User: The target is the bacterial toxin RelG: MGYTLRYHPSVKTEDLPKLDKRTAARIREAIETRLLTAPEEYGEPLRRTLKGYWKLRVGDYRVVFRVRDSDILILGIIHRKEVYRVMEKKRTKDSKR
The starting binder is an antibody Fv: VH: QVQLQESGPGLVKPSETLSLTCTVSGFDISKSAKHWVRQAPGKGLEWLGVIYRFGRTNYNTPFTSRLTISVDTSKNQFSLKLSSVTAADTAVYYCARLKGSPFAHWGQGTLVTVSS VL: EIVLTQSPDFQSVTPKEKVTITCRASQSVDKNLHWYQQKPDQSPKLLIKHADDLLSGIPSRFSGSGSGTDFTLTINSLEAEDAATYYCQQNYRPPITFGQGTKLEIK

Backbone model:
Amino acid sequence: MGYTLRYHPSVKTEDLPKLDKRTAARIREAIETRLLTAPEEYGEPLRRTLKGYWKLRVGDYRVVFRVRDSDILILGIIHRKEVYRVMEKKRTKDSKR
Amino acid sequence: QVQLQESGPGLVKPSETLSLTCTVSGFDISKSAKHWVRQAPGKGLEWLGVIYRFGRTNYNTPFTSRLTISVDTSKNQFSLKLSSVTAADTAVYYCARLKGSPFAHWGQGTLVTVSS
Amino acid sequence: EIVLTQSPDFQSVTPKEKVTITCRASQSVDKNLHWYQQKPDQSPKLLIKHADDLLSGIPSRFSGSGSGTDFTLTINSLEAEDAATYYCQQNYRPPITFGQGTKLEIK
Repeated sequence: MGYTLRYHPSVKTEDLPKLDKRTAARIREAIETRLLTAPEEYGEPLRRTLKGYWKLRVGDYRVVFRVRDSDILILGIIHRKEVYRVMEKKRTKDSKR
Repeated sequence: QVQLQESGPGLVKPSETLSLTCTVSGFDISKSAKHWVRQAPGKGLEWLGVIYRFGRTNYNTPFTSRLTISVDTSKNQFSLKLSSVTAADTAVYYCARLKGSPFAHWGQGTLVTVSS
Repeated sequence: EIVLTQSPDFQSVTPKEKVTITCRASQSVDKNLHWYQQKPDQSPKLLIKHADDLLSGIPSRFSGSGSGTDFTLTINSLEAEDAATYYCQQNYRPPITFGQGTKLEIK
């Protein structure tokens, strides 16, 4: 038994296309080797409007994720300067449902 | 309050197995990673290894053949066994908990001396 | 394995002076570099996380900087209680490693 990794659809449609192949590969490796192993050891909790979410630092990018039991949901792969702005926009789109 | 406390024999004979227990309170050890760190007298800190939430372990390279870390969730404890000890294994042993990447919580440490 | 090398190994310092301790990583650890203080017969105490994030309750004379491979711990005006051994630690990639330590003594 271990962690199950899932990606929010917006990661594939909005976040990954903005990355070059080398950066995307580096981030995927970090997710698979660090988050699948110990998400709360490598990640840091986010605050304020993003309370309940976590971030993993990979270069200038942040992998925003949530852990629920053994499920890790990747919610965003976002430049460090834009995390709150982009994630708040993504949450607004989801809440309209 | 998060607390960790090491316990076990302070003296171990060469070639025998060093066995320590960490008793924790203030968090659910079944849902966290559990670490051991040691420090030889007058020397620096050395990470020994970890047992993760689902039982997978990762041991520092020099210890892969001698180290076993295990968990007893019913007692809220995890343990270290280091086999075939020598004088080089004399150290203060700490159990420790990561939070957000650094070791935020440490036990008080227990000195284990390896001597005939 | 990521090796952390601290400098200096030892320093004897006059009170009120500025102290700088460096930590160099053999490969990038991003900002996953943390600083500890250890006094004799005590467990290590976390001072700074993620290179520059000072923990609550730690005096403001302590600060950290750096990213990648080069990191610095600064004590702006040394006090007698700061005599201790200081360690850097990375958790960017297993195995977790520590610097060899920097011992500060007061003249």
Where does it sit on the target?

Reply: All structures and effects on binding here come from computed models of the complex, not from measurements. HC and LC mark the binder's heavy and light chains, each numbered sequentially, and residues without a prefix belong to RelG.

The site centers on the helical residue E41. HC A33, HC H35 and HC L98 pack around it, HC H35 also hydrogen-bonds to it, and HC S101 pairs with its backbone. In CDR-H2, HC Y52 lies against T37 and A38, HC R53 hydrogen-bonds to the D69 backbone, and HC F54 covers M1, G2, Y3 and S70. LC D30 bonds to the G59 backbone, while LC H50 bonds to E44 and rests on R57.

User: What does the first step, LC Y92N with LC P94L, do?

Reply: It is predicted to weaken binding. In CDR-L3, LC N92 hydrogen-bonds to R34, which the tyrosine only grazes, but LC L94 loses the proline's faint contact with Y42. The backbone bond between HC S101 and E41 also disappears, which may outweigh the gain.

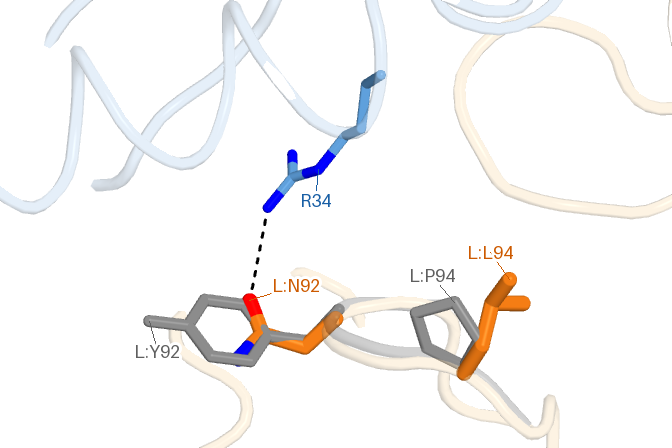
LC Y92N and LC P94L near R34, with old side chains gray, new ones orange and target residues blue. Here and below, any dashes link polar atoms that lie close in one sampled model; the discussion ignores those that don't recur across predictions.

User: What about HC R53W with HC F54H?

Reply: Predicted binding is much weaker, and the variant cannot be placed reliably on RelG. Losing the arginine that reaches D69 and making the ring over the N-terminus more polar could each contribute.

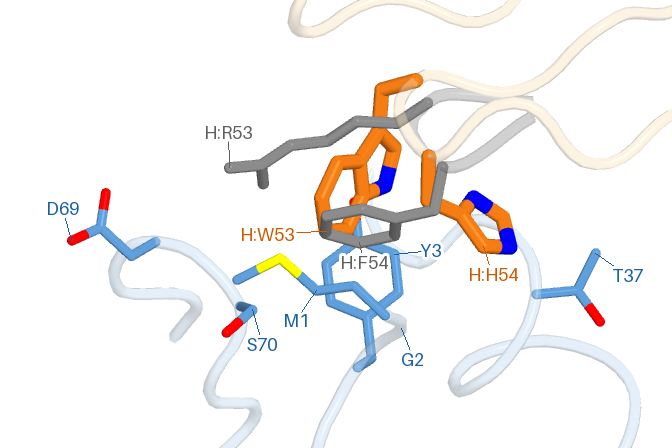
HC R53W and HC F54H laid onto the earlier pose, near M1, G2, Y3, D69 and S70.

User: And HC F54L with LC D30G?

Reply: This pair is predicted to weaken binding. HC L54 still covers M1, G2 and Y3 but misses S70, and LC G30 has no side chain to bond with G59. HC Y52 trades T37 for E41, and HC R53 trades D69 for E40, suggesting that CDR-H2 slips from its seat.

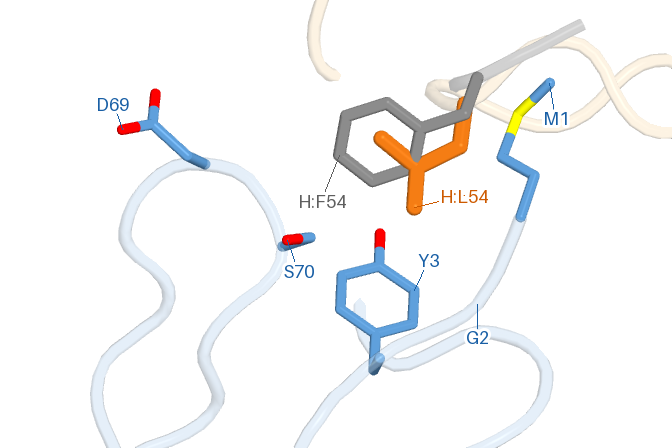
HC F54L beside M1, G2, Y3, D69 and S70.

User: How do HC L98Q and LC N91Y fare?

Reply: Predicted binding is far weaker, with no trustworthy pose to inspect. In the starting design, HC L98 packs against E41 and LC N91 brushes Y42, so added polarity at the former or bulk at the latter may disturb the center of the site.

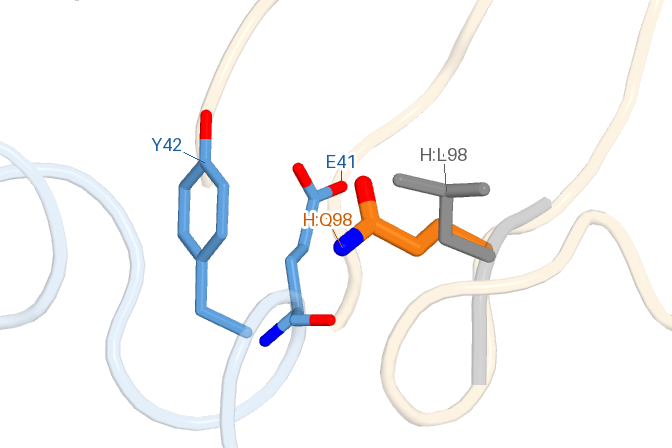
HC L98Q laid onto the earlier pose, with E41 and Y42.

User: What happens with HC R53S and LC H50N?

Reply: They are predicted to weaken binding greatly, and the binder's placement becomes uncertain. Both side chains shrink, plausibly putting D69 beyond the reach of CDR-H2, and E44 and R57 beyond that of CDR-L2.

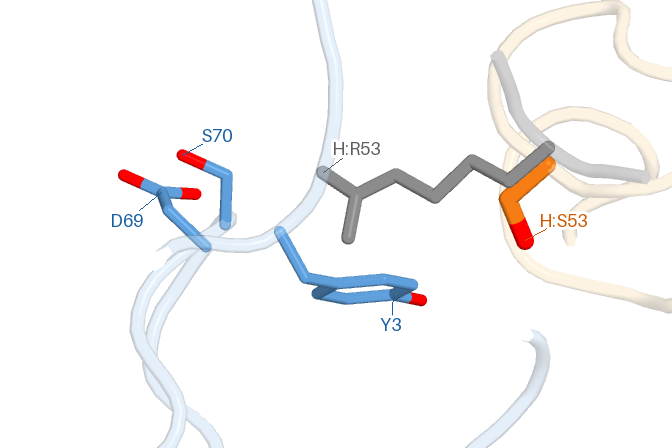
HC R53S laid onto the earlier pose, with Y3, D69 and S70.

User: And HC P102G with LC N91D?

Reply: Predicted binding is much weaker, and no dependable pose emerges. The old contacts explain little, since HC P102 has no steady partner and LC N91 only skims Y42.

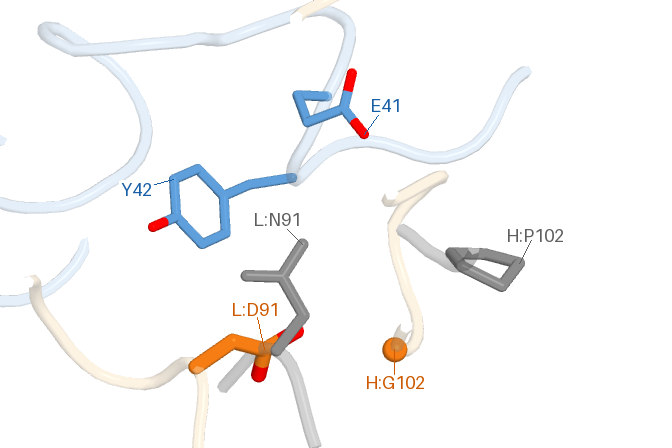
LC N91D and HC P102G near E41 and Y42.

User: What of HC Y52Q with LC D30G?

Reply: This step is predicted to weaken binding sharply and leaves the pose unresolved. It removes both the ring lying on T37 and A38 and the carboxylate that bonds to G59, and either loss could matter. The starting design remains the best design so far.

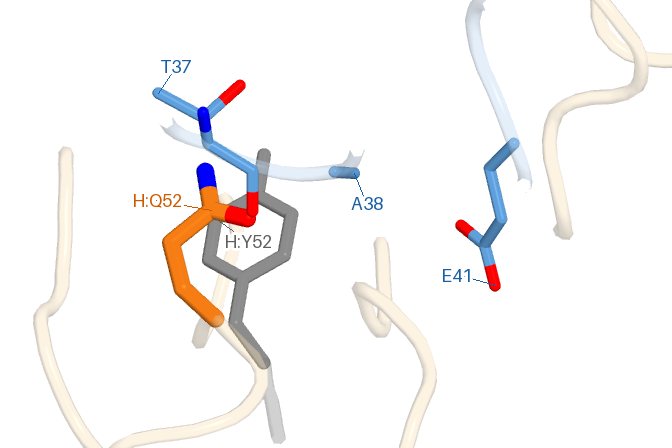
HC Y52Q near T37, A38 and E41.

User: What do LC K31E and LC I96Y do?

Reply: They are predicted to strengthen binding, and both are carried forward. Neither original residue has a steady contact. Now LC E31 in CDR-L1 lies against R57 and forms a salt bridge with R62, while LC Y96 in CDR-L3 packs against Y42 and hydrogen-bonds to it. HC R53 also gains a salt bridge with D69, and LC N32 a bond to R34. An acid probably suits those arginines better than lysine does, but neither mutation is tested alone.

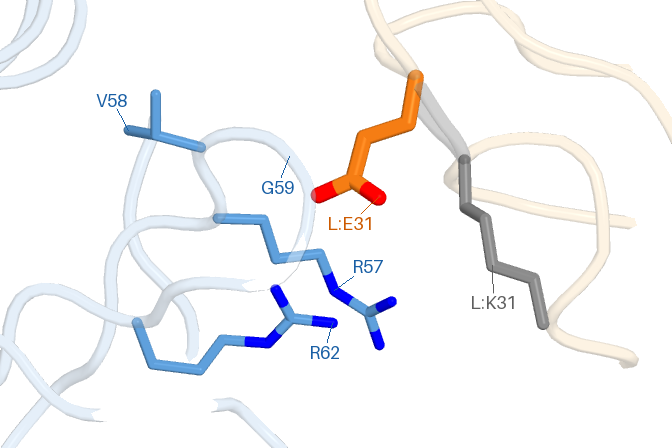
LC K31E with R57, V58, G59 and R62.

User: On that design, how about HC R53Y with HC S101M?

Reply: Predicted binding is much weaker. HC Y53 rests against Y3 and D69 but replaces neither the arginine's salt bridge nor its hydrogen bond. HC M101 loses the backbone bond to E41 and merely brushes G43. CDR-H2 contacts with T37 and the bridge from LC E31 to R62 go too. Bulk seems a poor substitute for these polar links.

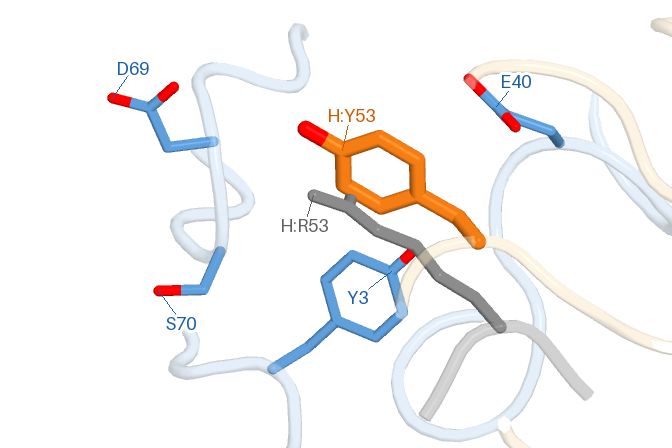
HC R53Y with Y3, E40, D69 and S70.

User: And HC S101D with LC D53E?

Reply: Predicted binding is essentially unchanged, so the pair is not kept. HC D101 gives up the E41 backbone bond and settles against E44 and P45, where repulsion from E44 may offset the new packing. LC E53 behaves like the aspartate, bridging to R57 while also lying near E44.

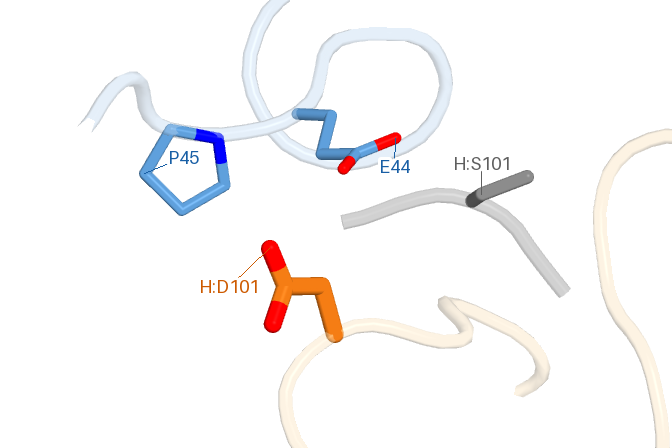
HC S101D beside E44 and P45.

User: What comes of HC F103L with LC P94E?

Reply: Predicted binding is stronger, making this the best design so far. The mutated residues' own contacts do not explain it: HC 103 has no steady partner before or after, and LC 94 still only grazes Y42. The effect may be indirect, as HC R97 gains a salt bridge with E41, HC Y52 a hydrogen bond to Y42, and HC R53 one to Y3. In exchange, HC H35 loses its bond to E41, and LC E31 leaves R57 and R62.

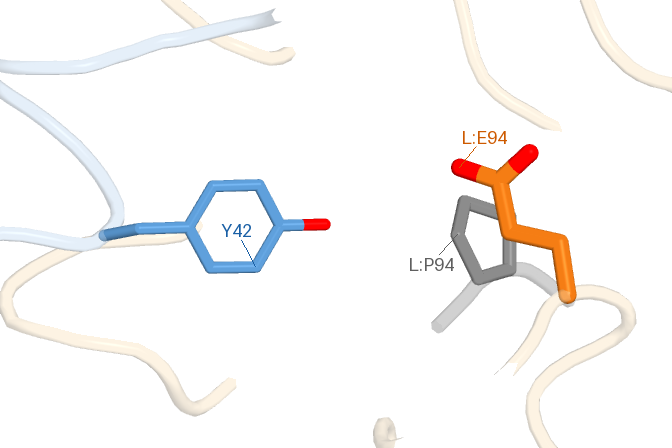
LC P94E near Y42.

User: What if HC S101D is paired with HC P102G?

Reply: The pair is predicted to strengthen binding, and both mutations stay. This time HC D101 keeps the backbone bond to E41 and adds a salt bridge with R34. HC A33 switches from packing against E41 to a backbone hydrogen bond with it, while HC Y52 packs against Y42 and HC R53 against Y3. HC G102 has no steady contact, but its flexibility may let CDR-H3 aim the aspartate at R34 instead of E44. The previous step's mutations could also contribute.

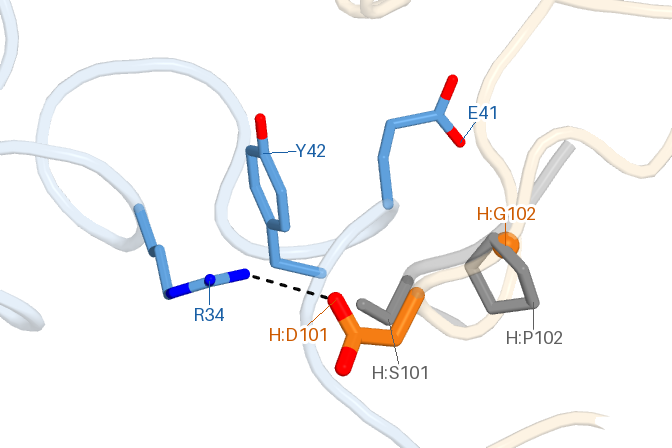
HC S101D and HC P102G with R34, E41 and Y42.

User: How do HC R56F and LC N91W compare with that?

Reply: Predicted binding is far weaker, and the complex has no reliable arrangement. Before the change, HC R56 lies on T37 and LC N91 makes a backbone hydrogen bond to R34. Large rings may not fit these places, though the new contacts are unknown.

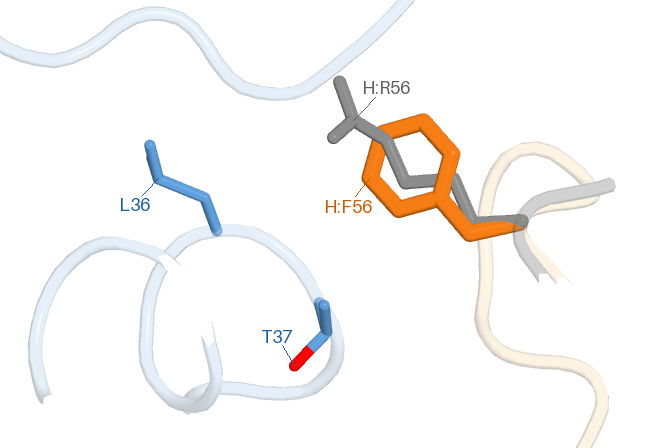
HC R56F laid onto the earlier pose, with L36 and T37.

User: And HC Y52I with HC F54L?

Reply: These are predicted to weaken binding severely, leaving the pose in doubt. CDR-H2 loses both aromatic rings, along with the hydroxyl available to bond with Y42. Hydrophobicity alone appears insufficient here, perhaps because branched side chains cover the surface less well than flat rings.

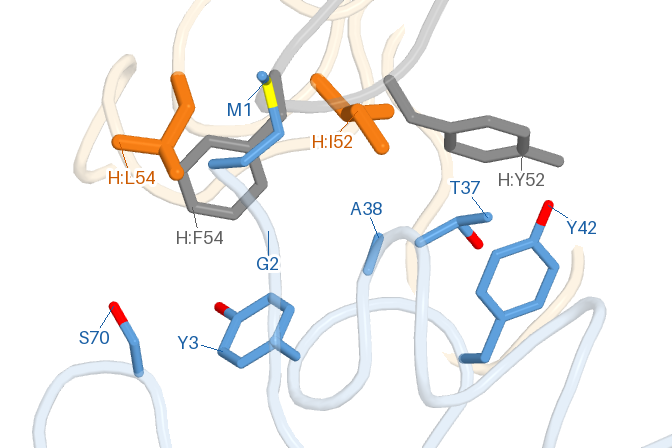
HC Y52I and HC F54L with M1, G2, Y3, T37, A38, Y42 and S70.

User: What about HC Y52K with LC R93K?

Reply: Predicted binding is much weaker. HC K52 keeps T37 but loses A38 and Y42, and the salt bridge from HC R53 to D69 breaks, as do the contacts that HC A33 makes by hydrogen bonding and HC K99 by packing with E41. LC K93 preserves the arginine's salt bridge with E29, so losing the tyrosine is the likelier cause.

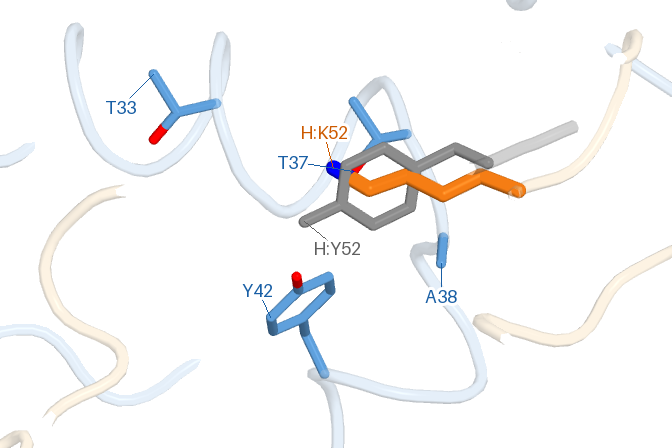
HC Y52K with T33, T37, A38 and Y42.

User: What does HC D101S do alongside LC N91D?

Reply: Together they are predicted to weaken binding greatly. HC S101 holds the E41 backbone but cannot form the salt bridge with R34. LC D91 loses the backbone bond to R34, only skimming it and Y42. Both mutations loosen the hold on the same arginine, and a new bridge from LC E31 to R57 apparently does not compensate.

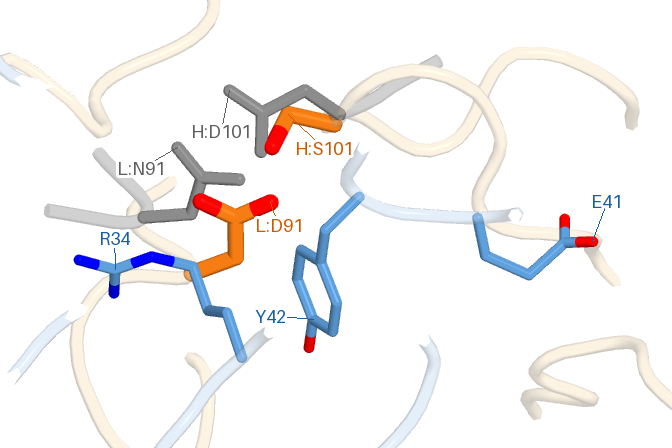
HC D101S and LC N91D with R34, E41 and Y42.

User: And HC D101A with LC D53Q?

Reply: Predicted binding is weaker. HC A101 retains the E41 backbone bond but gives up the R34 salt bridge, and LC Q53 has only a glancing contact with R57 where the aspartate forms a bridge. LC N91 also loses its bond to R34. LC E31 picks up R57 and G59, which may soften the cost of removing both acids.

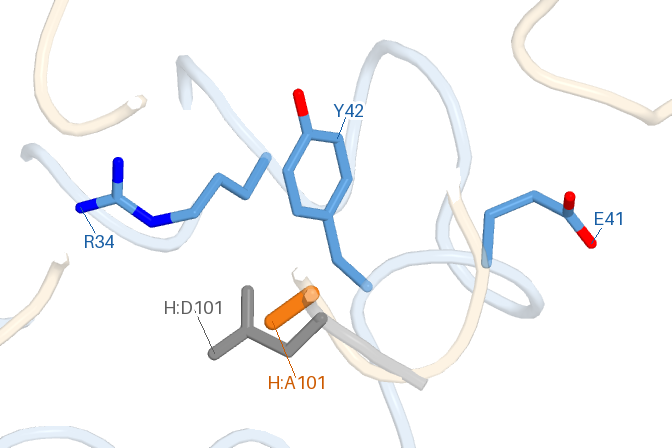
HC D101A with R34, E41 and Y42.

User: Which design is best overall?

Reply: It is the one carrying HC S101D, HC P102G, HC F103L, LC K31E, LC P94E and LC I96Y. Its predicted binding is much stronger than the starting design's, and its interface is modelled with confidence.

Its sequences are: VH: QVQLQESGPGLVKPSETLSLTCTVSGFDISKSAKHWVRQAPGKGLEWLGVIYRFGRTNYNTPFTSRLTISVDTSKNQFSLKLSSVTAADTAVYYCARLKGDGLAHWGQGTLVTVSS VL: EIVLTQSPDFQSVTPKEKVTITCRASQSVDENLHWYQQKPDQSPKLLIKHADDLLSGIPSRFSGSGSGTDFTLTINSLEAEDAATYYCQQNYREPYTFGQGTKLEIK

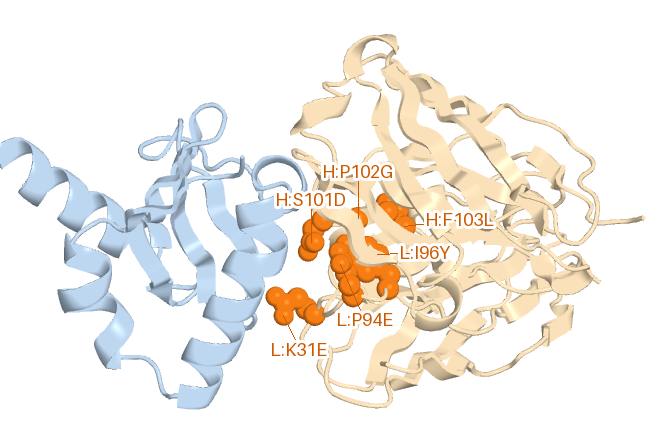
The whole complex, with RelG pale blue, the binder pale orange and side chains that differ from the start as orange spheres.

User: So what does RelG want from a binder?

Reply: The predictions favor a CDR-H3 wrapped around E41, with salt bridges from HC R97 and HC K99, packing from HC L98, and backbone bonds from HC G100 and HC D101. Around it they favor aromatic rings: tyrosine at HC 52 for T37, A38 and Y42, phenylalanine at HC 54 for the N-terminus and S70, and tyrosine at LC 96 for Y42.

Matched charges complete the modelled interface, with HC R53 facing D69, LC R93 facing E29 and an acid at LC 53 facing R57. Aspartate at HC 101 is favored when it can reach R34, as it does with glycine beside it.

The predictions disfavor removing the CDR-H2 rings, replacing HC R53, stripping the acids that face R34 and R57, or putting an aromatic or acidic residue at LC 91. Because every step changes two residues, these preferences for single positions remain inferences.